# Side-chain changes in a minibinder against YnaD

The starting design was a 73-residue minibinder that laid two helices against a largely helical face of its target, the putative N-acetyltransferase YnaD from Cyanobacteriota. All structures and binding outcomes described here were predicted by computation, and none was measured.

Target sequence: MWIETQRLVLRDFQRKDLPALARILANPEVMKFSPTGILSAAQTQAKIEQFMISYQAVGFGKWAVMLRSNHTLIGYCGIAIETIDGQEQPELGYRLDPTIWGQGLATEAAGAALDDGFHRCQLPYLLGLVERANTASVRVLQKLGMSYVKETLFYGLQMDLYRLNR

Starting binder sequence: SDEEEVELMYILYEKVVELLKEAREKGMKEEARRFYAEMVRYWNEFMRSDDDDAIYVILKMMEIIDDESKELE

Backbone model:
Amino acid sequence: MWIETQRLVLRDFQRKDLPALARILANPEVMKFSPTGILSAAQTQAKIEQFMISYQAVGFGKWAVMLRSNHTLIGYCGIAIETIDGQEQPELGYRLDPTIWGQGLATEAAGAALDDGFHRCQLPYLLGLVERANTASVRVLQKLGMSYVKETLFYGLQMDLYRLNR
Amino acid sequence: SDEEEVELMYILYEKVVELLKEAREKGMKEEARRFYAEMVRYWNEFMRSDDDDAIYVILKMMEIIDDESKELE
């Protein structure tokens, strides 16, 4: 996978991405709204493997997000199959390095992943899960045109569920 | 150590990829979907585990892989 935007590349994760992603996912500010909290290197490898196995199983997953300007990995963004309300459904999600927050890069990455999900993958809809207190991510989902549906439980956390139909 | 766990997780990943490929080649799409969903659940459990619980989660993942191998025989 190779998706280019104005400032980003979205590509398949590789095993060699572990040191860069592990640094990002060990950061408490990044993981503030995560059901797991911060991740160890082994747990980060498990997350990378989850992304890579999704590519094999369903043809999409969460992608490595790279800055075009300096080729730095700044996090992940994409679509994964998640169990939501007892059903396997496509969920759009991302986590990015705090050093790049406030520059519209989350919306740029998620917009590219959303476009790929609807056009290449032909998904009929996408969901987004966000804690209500995570106002920055709520704004990203709203900018993508997603609409609030309801509250739901996801791994024991109360989440707001957003949706956009193709 | 973390390095040993990273390598073990990679070995488990390779086994999962092989079994998913085998299930797809045999036309067992529902079984592949079920196996994938179950492995994702335990990957998430591993990400939630502390050091004391991590071993038990890994053993569960190995058990699921063994069971899937038998399903495809």
């Amino acid at each position: 996978m190779w998706i280019e935007t104005q400032r980003l590349v979205l590509r398949d994760f590789q095993r060699k991405d572990l040191p860069a992603l592990a640094r990002i996912l060990a950061n408490p500010e990044v993981m503030k709204f995560s059901p797991t909290g911060i991740l160890s290197a082994a747990q980060t490898q498990a997350k990378i493997e989850q992304f890579m196995i999704s590519y094999q199983a369903v043809g999409f997953g969460k992608w490595a997000v790279m800055l075009r300007s300096n080729h730095t990995l700044i996090g992940y963004c994409g679509i994964a199959i998640e169990t939501i309300d007892g059903q396997e459904q496509p969920e759009l999600g991302y986590r990015l390095d705090p050093t790049i927050w406030g520059q519209g890069l989350a919306t740029e990455a998620a917009g590219a992943a959303l476009d790929d999900g609807f056009h290449r993958c032909q998904l009929p809809y996408l969901l987004g899960l966000v804690e209500r207190a995570n106002t920055a991510s709520v704004r990203v989902l709203q900018k993508l045109g997603m609409s609030y549906v309801k509250e739901t439980l996801f791994y024991g956390l109360q989440m707001d569920l957003y949706r956009l139909n193709r | 150590s973390d390095e040993e766990e990273v390598e073990l997780m990679y070995i488990l990943y390779e086994k999962v990829v092989e079994l998913l490929k085998e299930a797809r080649e045999k036309g067992m799409k529902e079984e592949a979907r079920r196996f994938y969903a179950e492995m994702v659940r335990y990957w998430n459990e591993f990400m939630r585990s502390d050091d004391d619980d991590a071993i038990y989660v890994i053993l569960k993942m190995m058990e699921i892989i063994d069971d899937e191998s038998k399903e495809l025989e």

On binder helix 1, Val6 sat by target Ala42, Tyr10 by target Arg15, and Tyr13 against target Ile53. On helix 2, Tyr36 and Trp43 also met target Ile53, while Phe46 and Met47 lay beside target Gln43. Each step applied several swaps to the best design so far, called the baseline.

## 1. Binder positions 36 and 40

The first step changed tyrosine 36 to aspartate and valine 40 to isoleucine. Tyr36 had rested on target Ile53 and Ala57, while Val40 grazed target Gln50. The variant scored far below the baseline and could not be placed reliably. Replacing an aromatic ring with a charge beside nonpolar residues was a plausible cause.

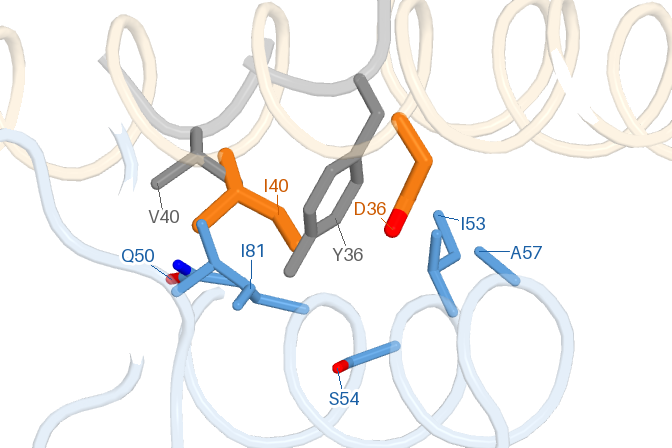
Tyrosine 36 to aspartate and valine 40 to isoleucine near target Gln50, Ile53 and Ala57, with old side chains gray, new ones orange and target residues blue. Dashes in these pictures mark polar contacts in a single prediction; the text goes by what most predictions agree on, which may be fewer bonds.

## 2. Binder positions 6 and 10

Valine 6 to aspartate was paired with tyrosine 10 to aspartate. The valine had touched target Leu18, Ala41, Ala42 and Gln45, and the tyrosine target Arg15 and Glu49. Predicted affinity fell sharply, and no dependable pose emerged. The carboxylates may have been costly to bury or repelled by target Glu49.

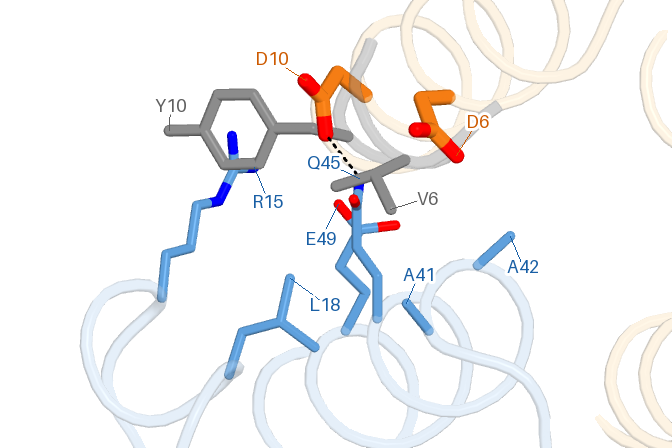
Valine 6 and tyrosine 10 to aspartate, near target Arg15, Leu18 and Glu49.

## 3. Binder positions 44 and 47

Next came asparagine 44 to glutamine and methionine 47 to isoleucine. Asn44 had hydrogen-bonded to target Gln50 and Tyr155, and Met47 had met target Gln43 and Lys47. This design scored above the baseline and replaced it. Gln44 made only glancing contacts, but Ile47 reached target Leu39, Ala46 and Lys47, suggesting that its branched hydrocarbon fitted well there.

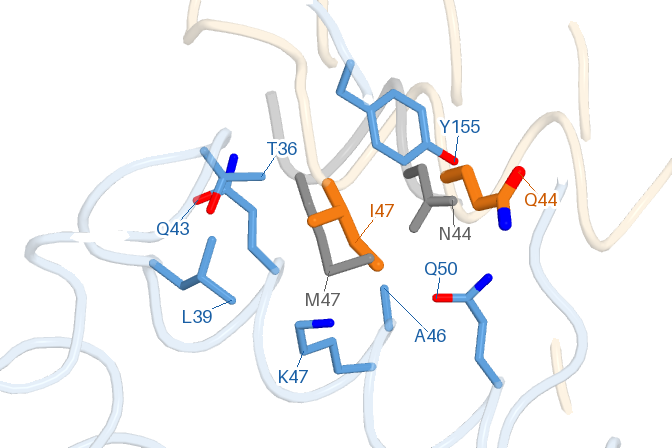
Methionine 47 to isoleucine and asparagine 44 to glutamine, with target Leu39, Ala46, Lys47 and Tyr155.

## 4. Binder positions 37 and 40

Alanine 37 to isoleucine and valine 40 to leucine enlarged two residues whose only contact was the valine's brush with target Gln50. Predicted affinity rose, and both swaps were kept. Ile37 now met target Glu88, Leu40 lay against target Gln50, and binder Tyr36 gained a hydrogen bond to target Ser54. The added bulk probably filled spare space.

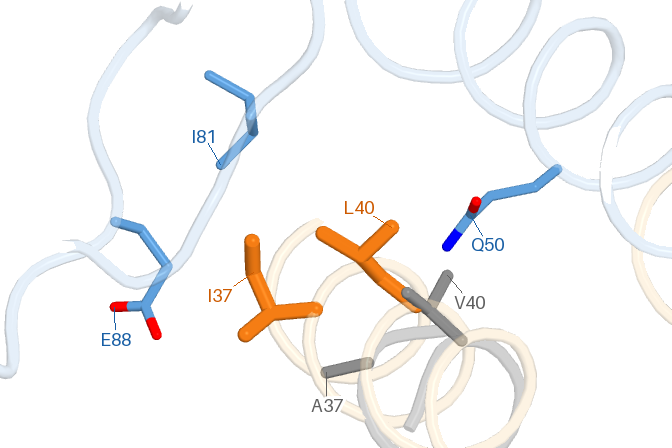
Valine 40 to leucine and alanine 37 to isoleucine, with target Gln50, Ile81 and Glu88.

## 5. Binder positions 20, 24 and 43

This step combined leucine 20 to asparagine, arginine 24 to histidine and tryptophan 43 to lysine. Leu20 had skimmed target Ile53 and Ala57, and Arg24 had bonded to the backbone of target Gln56. Trp43 had covered target Ala46, Glu49, Gln50 and Ile53. The result was far inferior by the score, with no trustworthy placement. Loss of the broad indole ring seemed the likeliest cause.

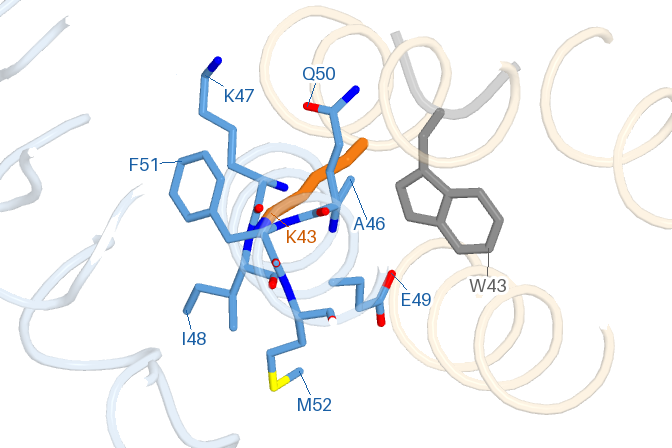
Tryptophan 43 to lysine, overlaid on the earlier pose, with target Ala46, Glu49 and Gln50.

## 6. Binder positions 17, 44 and 47

The swaps were valine 17 to lysine, glutamine 44 to isoleucine and isoleucine 47 to phenylalanine. Val17 had touched target Gln56, Gln44 had grazed target Gln50 and Tyr155, and Ile47 had adjoined target Ala46 and Lys47. Predicted affinity fell steeply. The pose was uncertain, so crowding by the phenyl ring remained only a conjecture.

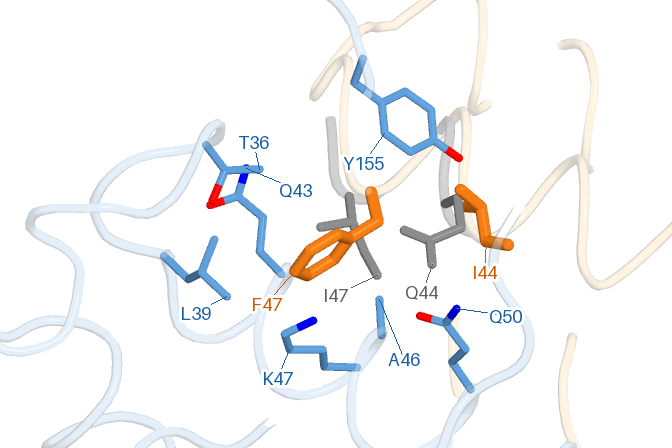
Isoleucine 47 to phenylalanine and glutamine 44 to isoleucine, with target Ala46, Lys47 and Gln50.

## 7. Binder positions 45 and 50

Glutamate 45 to methionine and aspartate 50 to methionine replaced two acids without lasting target contacts. The design scored far below the baseline. Met50 reached target Gln43, but binder Trp43 lost its hydrogen bond to target Glu49, and binder Arg41 its salt bridge to target Glu88. The harm may therefore have been indirect.

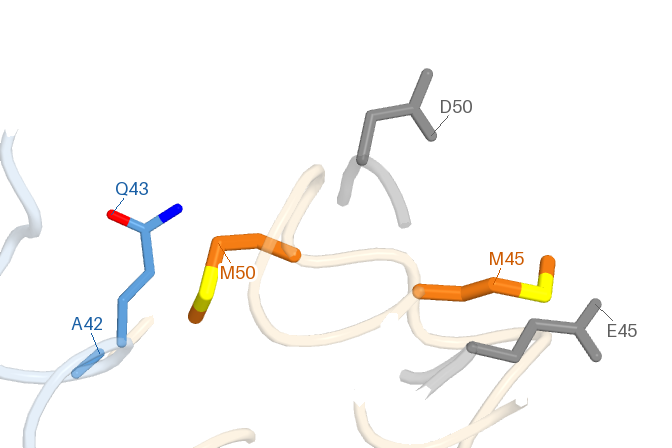
Aspartate 50 and glutamate 45 to methionine near target Ala42 and Gln43, with the old binder overlaid on the new pose.

## 8. Binder positions 24, 40 and 48

Arginine 24 to histidine was tried again, with leucine 40 to valine and arginine 48 to methionine. The old residues had contacted target Gln56, Gln50 and Tyr155, respectively. The variant was superior by the score and became the baseline. His24 bonded to the backbone of target Ala57, while Val40 and Met48 kept their predecessors' partners. Binder Arg41 and Gln44 gained hydrogen bonds to target Thr83 and Gln50, perhaps because smaller side chains let helix 2 settle. His24 was thus unlikely to explain step 5 alone.

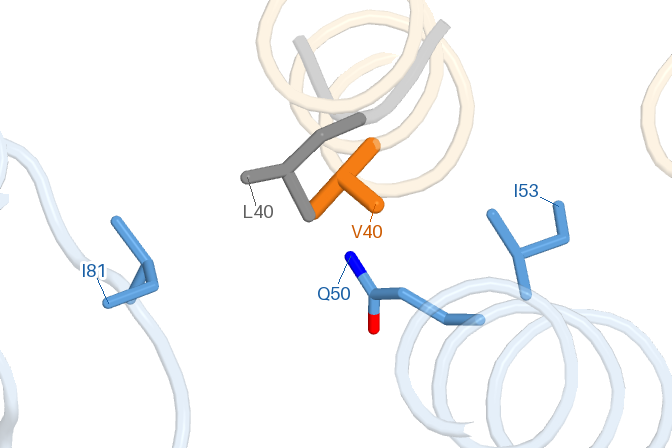
Leucine 40 to valine, with target Gln50, Ile53 and Ile81.

## 9. Binder positions 13, 36 and 37

This step made three swaps: tyrosine 13 to phenylalanine, tyrosine 36 to glutamate and isoleucine 37 to methionine. Tyr13 had covered target Glu49, Met52 and Ile53, Tyr36 had spanned target Ile53, Ser54, Ala57, Val58 and Ile81, and Ile37 had met target Glu88. Predicted affinity fell greatly. Phe13 preserved its contacts, but Met37 loosened and Glu36 retained only target Ile53 and Ala57. As in step 1, an acid appeared ill suited to this mostly nonpolar patch.

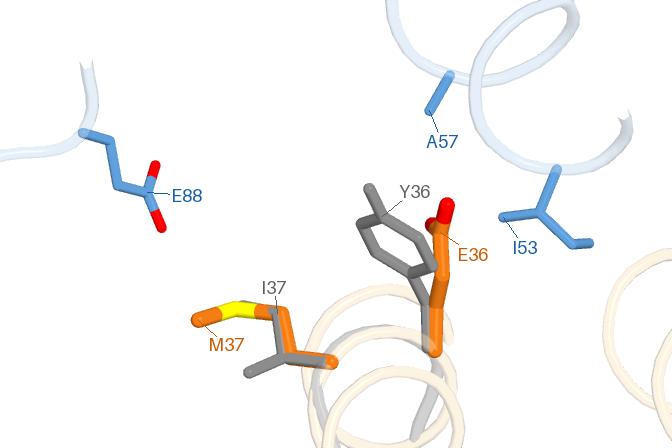
Tyrosine 36 to glutamate and isoleucine 37 to methionine near target Ile53, Ala57 and Glu88, with the old binder overlaid on the new pose.

## 10. Binder positions 14, 17 and 40

Glutamate 14 to aspartate accompanied valine 17 to leucine and valine 40 to leucine. Glu14 had no stable partner, and the valines had touched target Gln56 and Gln50. The variant scored below the baseline. Leu17 added target Ile53, but binder Leu20 left target Ala57 and binder Arg41 lost its bond to target Thr83. The longer side chains may have displaced their neighbours.

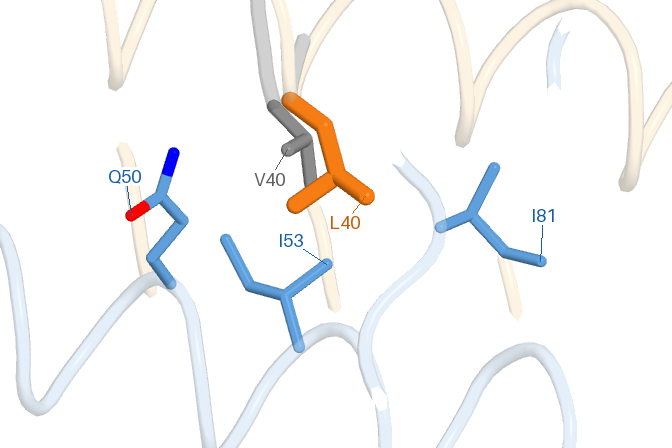
Valine 40 to leucine, with target Gln50, Ile53 and Ile81.

## 11. Binder positions 20, 40 and 46

Leucine 20 to tyrosine, valine 40 to glutamine and phenylalanine 46 to aspartate came together. Leu20 had lain on target Gln56 and Ala57, Val40 on target Gln50, and Phe46 on target Ala46. By the score, the design was greatly inferior. Tyr20 and Gln40 formed hydrogen bonds to target Gln56 and Ile81, but Asp46 found no partner and the binder shifted. The new bonds apparently could not repay the lost packing.

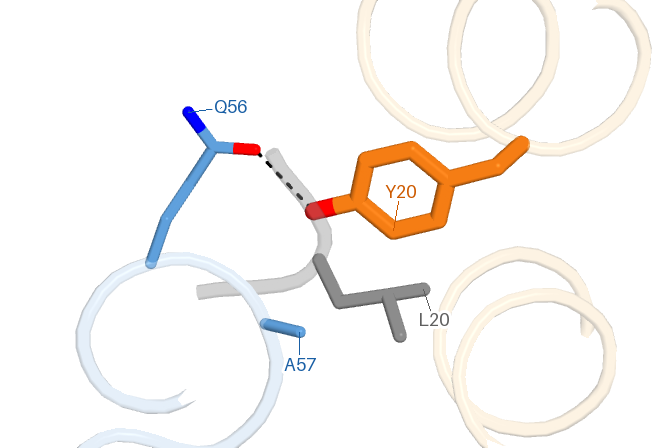
Leucine 20 to tyrosine near target Gln56 and Ala57, with the old binder overlaid on the new pose.

## 12. Binder positions 13 and 43

Tyrosine 13 to alanine and tryptophan 43 to methionine replaced two rings that had both touched target Glu49 and Ile53. Predicted affinity fell sharply. Ala13 no longer reached target Met52 or Ile53, and Met43 kept the tryptophan's neighbours without its hydrogen bond to target Glu49. Either loss could have been responsible.

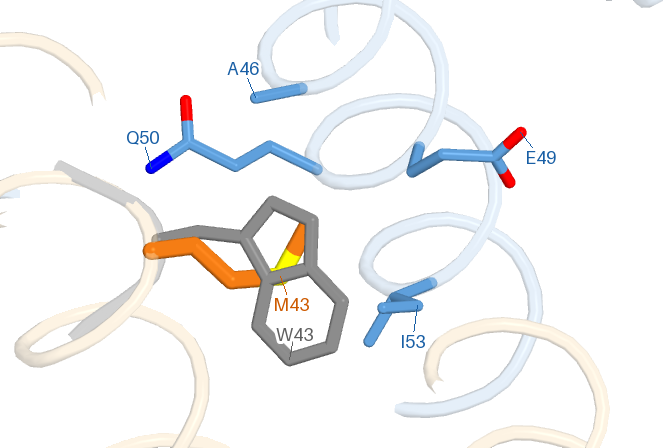
Tryptophan 43 to methionine, with target Ala46, Glu49, Gln50 and Ile53.

## 13. Binder positions 13 and 17

Tyrosine 13 to alanine was then paired with valine 17 to leucine. The tyrosine had covered target Glu49, Met52 and Ile53, and the valine target Gln56. The pair scored far below the baseline. Ala13 held only target Glu49, although Leu17 reached target Ile53. Because Leu17 had accompanied a smaller decline in step 10, the missing ring was the stronger suspect.

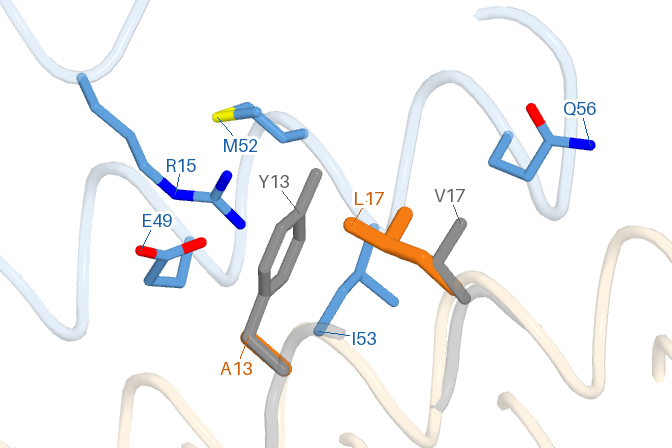
Tyrosine 13 to alanine and valine 17 to leucine, with target Glu49, Met52, Ile53 and Gln56.

## 14. Binder positions 17 and 24

Valine 17 to leucine was combined with histidine 24 to phenylalanine. Val17 had adjoined target Gln56, and His24 had bonded to the backbone of target Ala57. The outcome was far inferior by the score. The binder adopted a different pose, with Leu17 on target Ile53 and Phe24 on target Gln56 and Ala57. Extra bulk and a ring unable to form that bond may have favored the rearrangement.

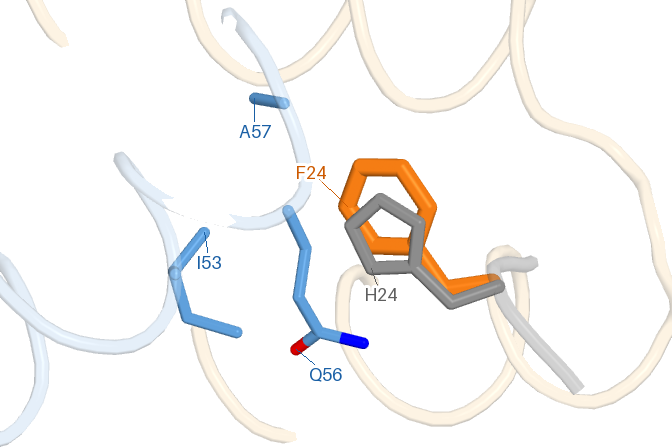
Histidine 24 to phenylalanine near target Ile53, Gln56 and Ala57, with the old binder overlaid on the new pose.

## 15. Binder positions 40 and 47

Valine 40 to tryptophan altered the contact with target Gln50, and isoleucine 47 to glutamate that with target Ala46 and Lys47. Predicted affinity fell a long way. Trp40 bonded to the backbone of target Ile81 and Glu47 formed a salt bridge with target Lys47, yet binder Arg41, Trp43 and Gln44 lost hydrogen bonds. Crowding or lost nonpolar contact probably outweighed the gains.

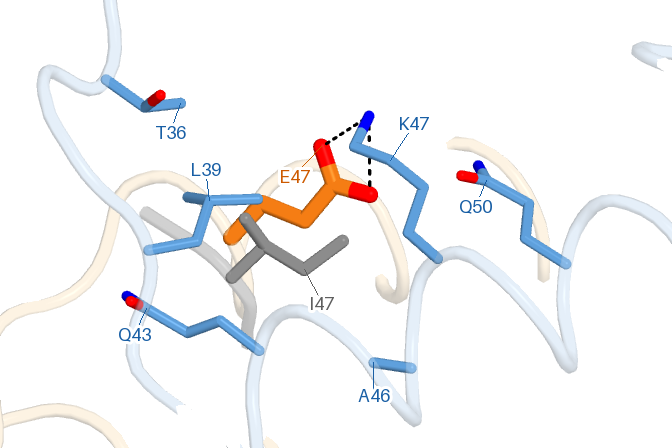
Isoleucine 47 to glutamate, with target Leu39, Ala46 and Lys47.

## 16. Binder positions 6 and 10

This step changed valine 6 to alanine and tyrosine 10 to glutamate. Val6 had contacted target Ala42 and Gln45, and Tyr10 had leaned on target Arg15. The design scored above the baseline and was carried forward. Ala6 kept a backbone hydrogen bond with target Gln45, while Glu10 both lay along target Arg15 and formed a salt bridge with it. Charge pairing was the likely benefit, although the swaps were not separated.

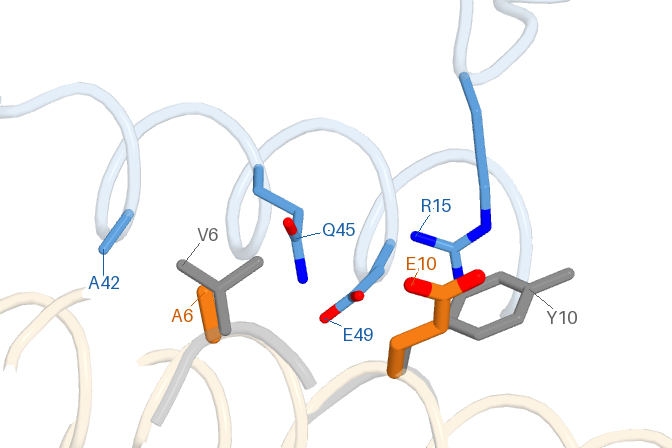
Tyrosine 10 to glutamate and valine 6 to alanine, with target Arg15, Ala42 and Gln45.

## 17. Binder positions 10 and 14

Glutamate 10 to aspartate and glutamate 14 to tryptophan altered two neighbours of target Arg15, the first salt-bridged to it and the second in faint contact. Predicted affinity fell steeply. Trp14 lay against that arginine, and Asp10 kept the bridge but sat close to target Glu49. The shorter acid may have incurred like-charge repulsion.

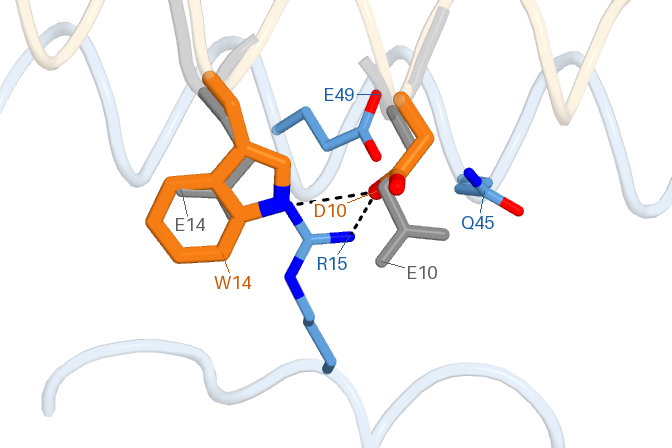
Glutamate 10 to aspartate and glutamate 14 to tryptophan, with target Arg15, Gln45 and Glu49.

## 18. Binder positions 9 and 40

Methionine 9 to arginine was joined by valine 40 to leucine. Met9 had skimmed target Gln45, Ala46 and Glu49, and Val40 had shared a backbone hydrogen bond with target Gln50. The variant scored far below the baseline. Arg9 only grazed target Ala42, Leu40 rested on target Gln50, and binder Trp43 lost its bond to target Glu49. These modest changes did not clearly explain so large a decline.

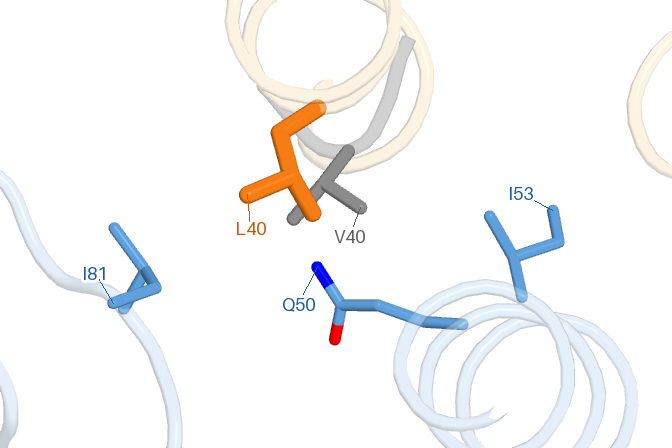
Valine 40 to leucine, beside target Gln50, Ile53 and Ile81.

## 19. Binder positions 10, 44 and 46

The swaps were glutamate 10 to aspartate, glutamine 44 to tyrosine and phenylalanine 46 to valine. Glu10 had paired with target Arg15, Gln44 had bonded to target Gln50, and Phe46 had covered target Ala46. The result was far inferior by the score. Asp10 again approached target Glu49, Tyr44 met target Thr36 and Tyr155 without the glutamine's bond, and Val46 scarcely reached target Ala46. Each could have contributed.

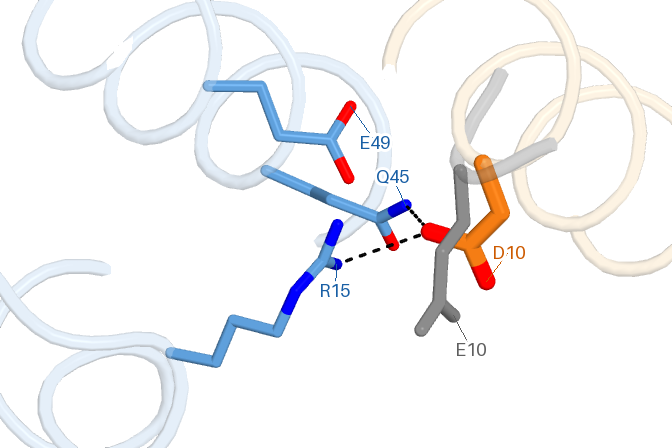
Glutamate 10 to aspartate, with target Arg15, Gln45 and Glu49.

## The resulting design and the target's preferences

The best design came from step 16 and scored far above the start. It differed from the starting binder at Ala6, Glu10, His24, Ile37, Gln44, Ile47 and Met48, and its interface was predicted with confidence.

Final binder sequence: SDEEEAELMEILYEKVVELLKEAHEKGMKEEARRFYIEMVRYWQEFIMSDDDDAIYVILKMMEIIDDESKELE

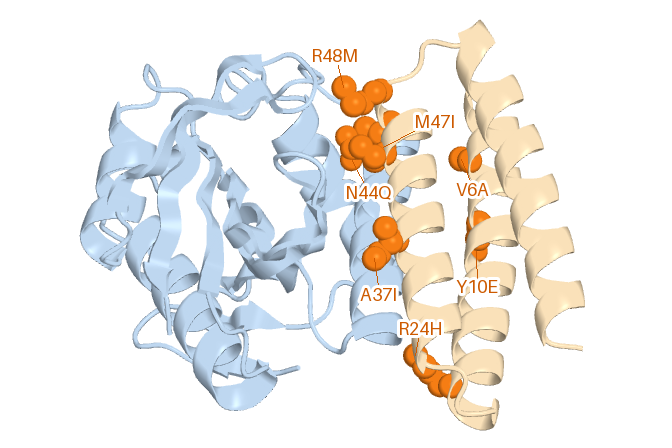
The final complex, with the target pale blue, the binder pale orange and side chains that differ from the start as orange spheres.

Because swaps always came in groups, preferences at single positions remained inferences. The predictions favored an aromatic core of binder Tyr13, Tyr36 and Trp43 around target Ile53, with the latter two hydrogen-bonding to target Ser54 and Glu49. They also favored nonpolar Phe46 and Ile47 over target Ala46, and compact valines at binder positions 17 and 40, although Leu40 had featured in one early gain.

Around this core, the preferred binder had glutamate at 10 for target Arg15, histidine at 24 beside target Ala57, isoleucine at 37 and arginine at 41 by target Glu88, and glutamine at 44 for target Gln50. The predictions disfavored designs that removed the core rings, shortened Glu10 to aspartate, added bulk at 17 or 40 in the later baselines, or placed acids at binder positions 6, 36, 46 or 47, even when a new salt bridge resulted.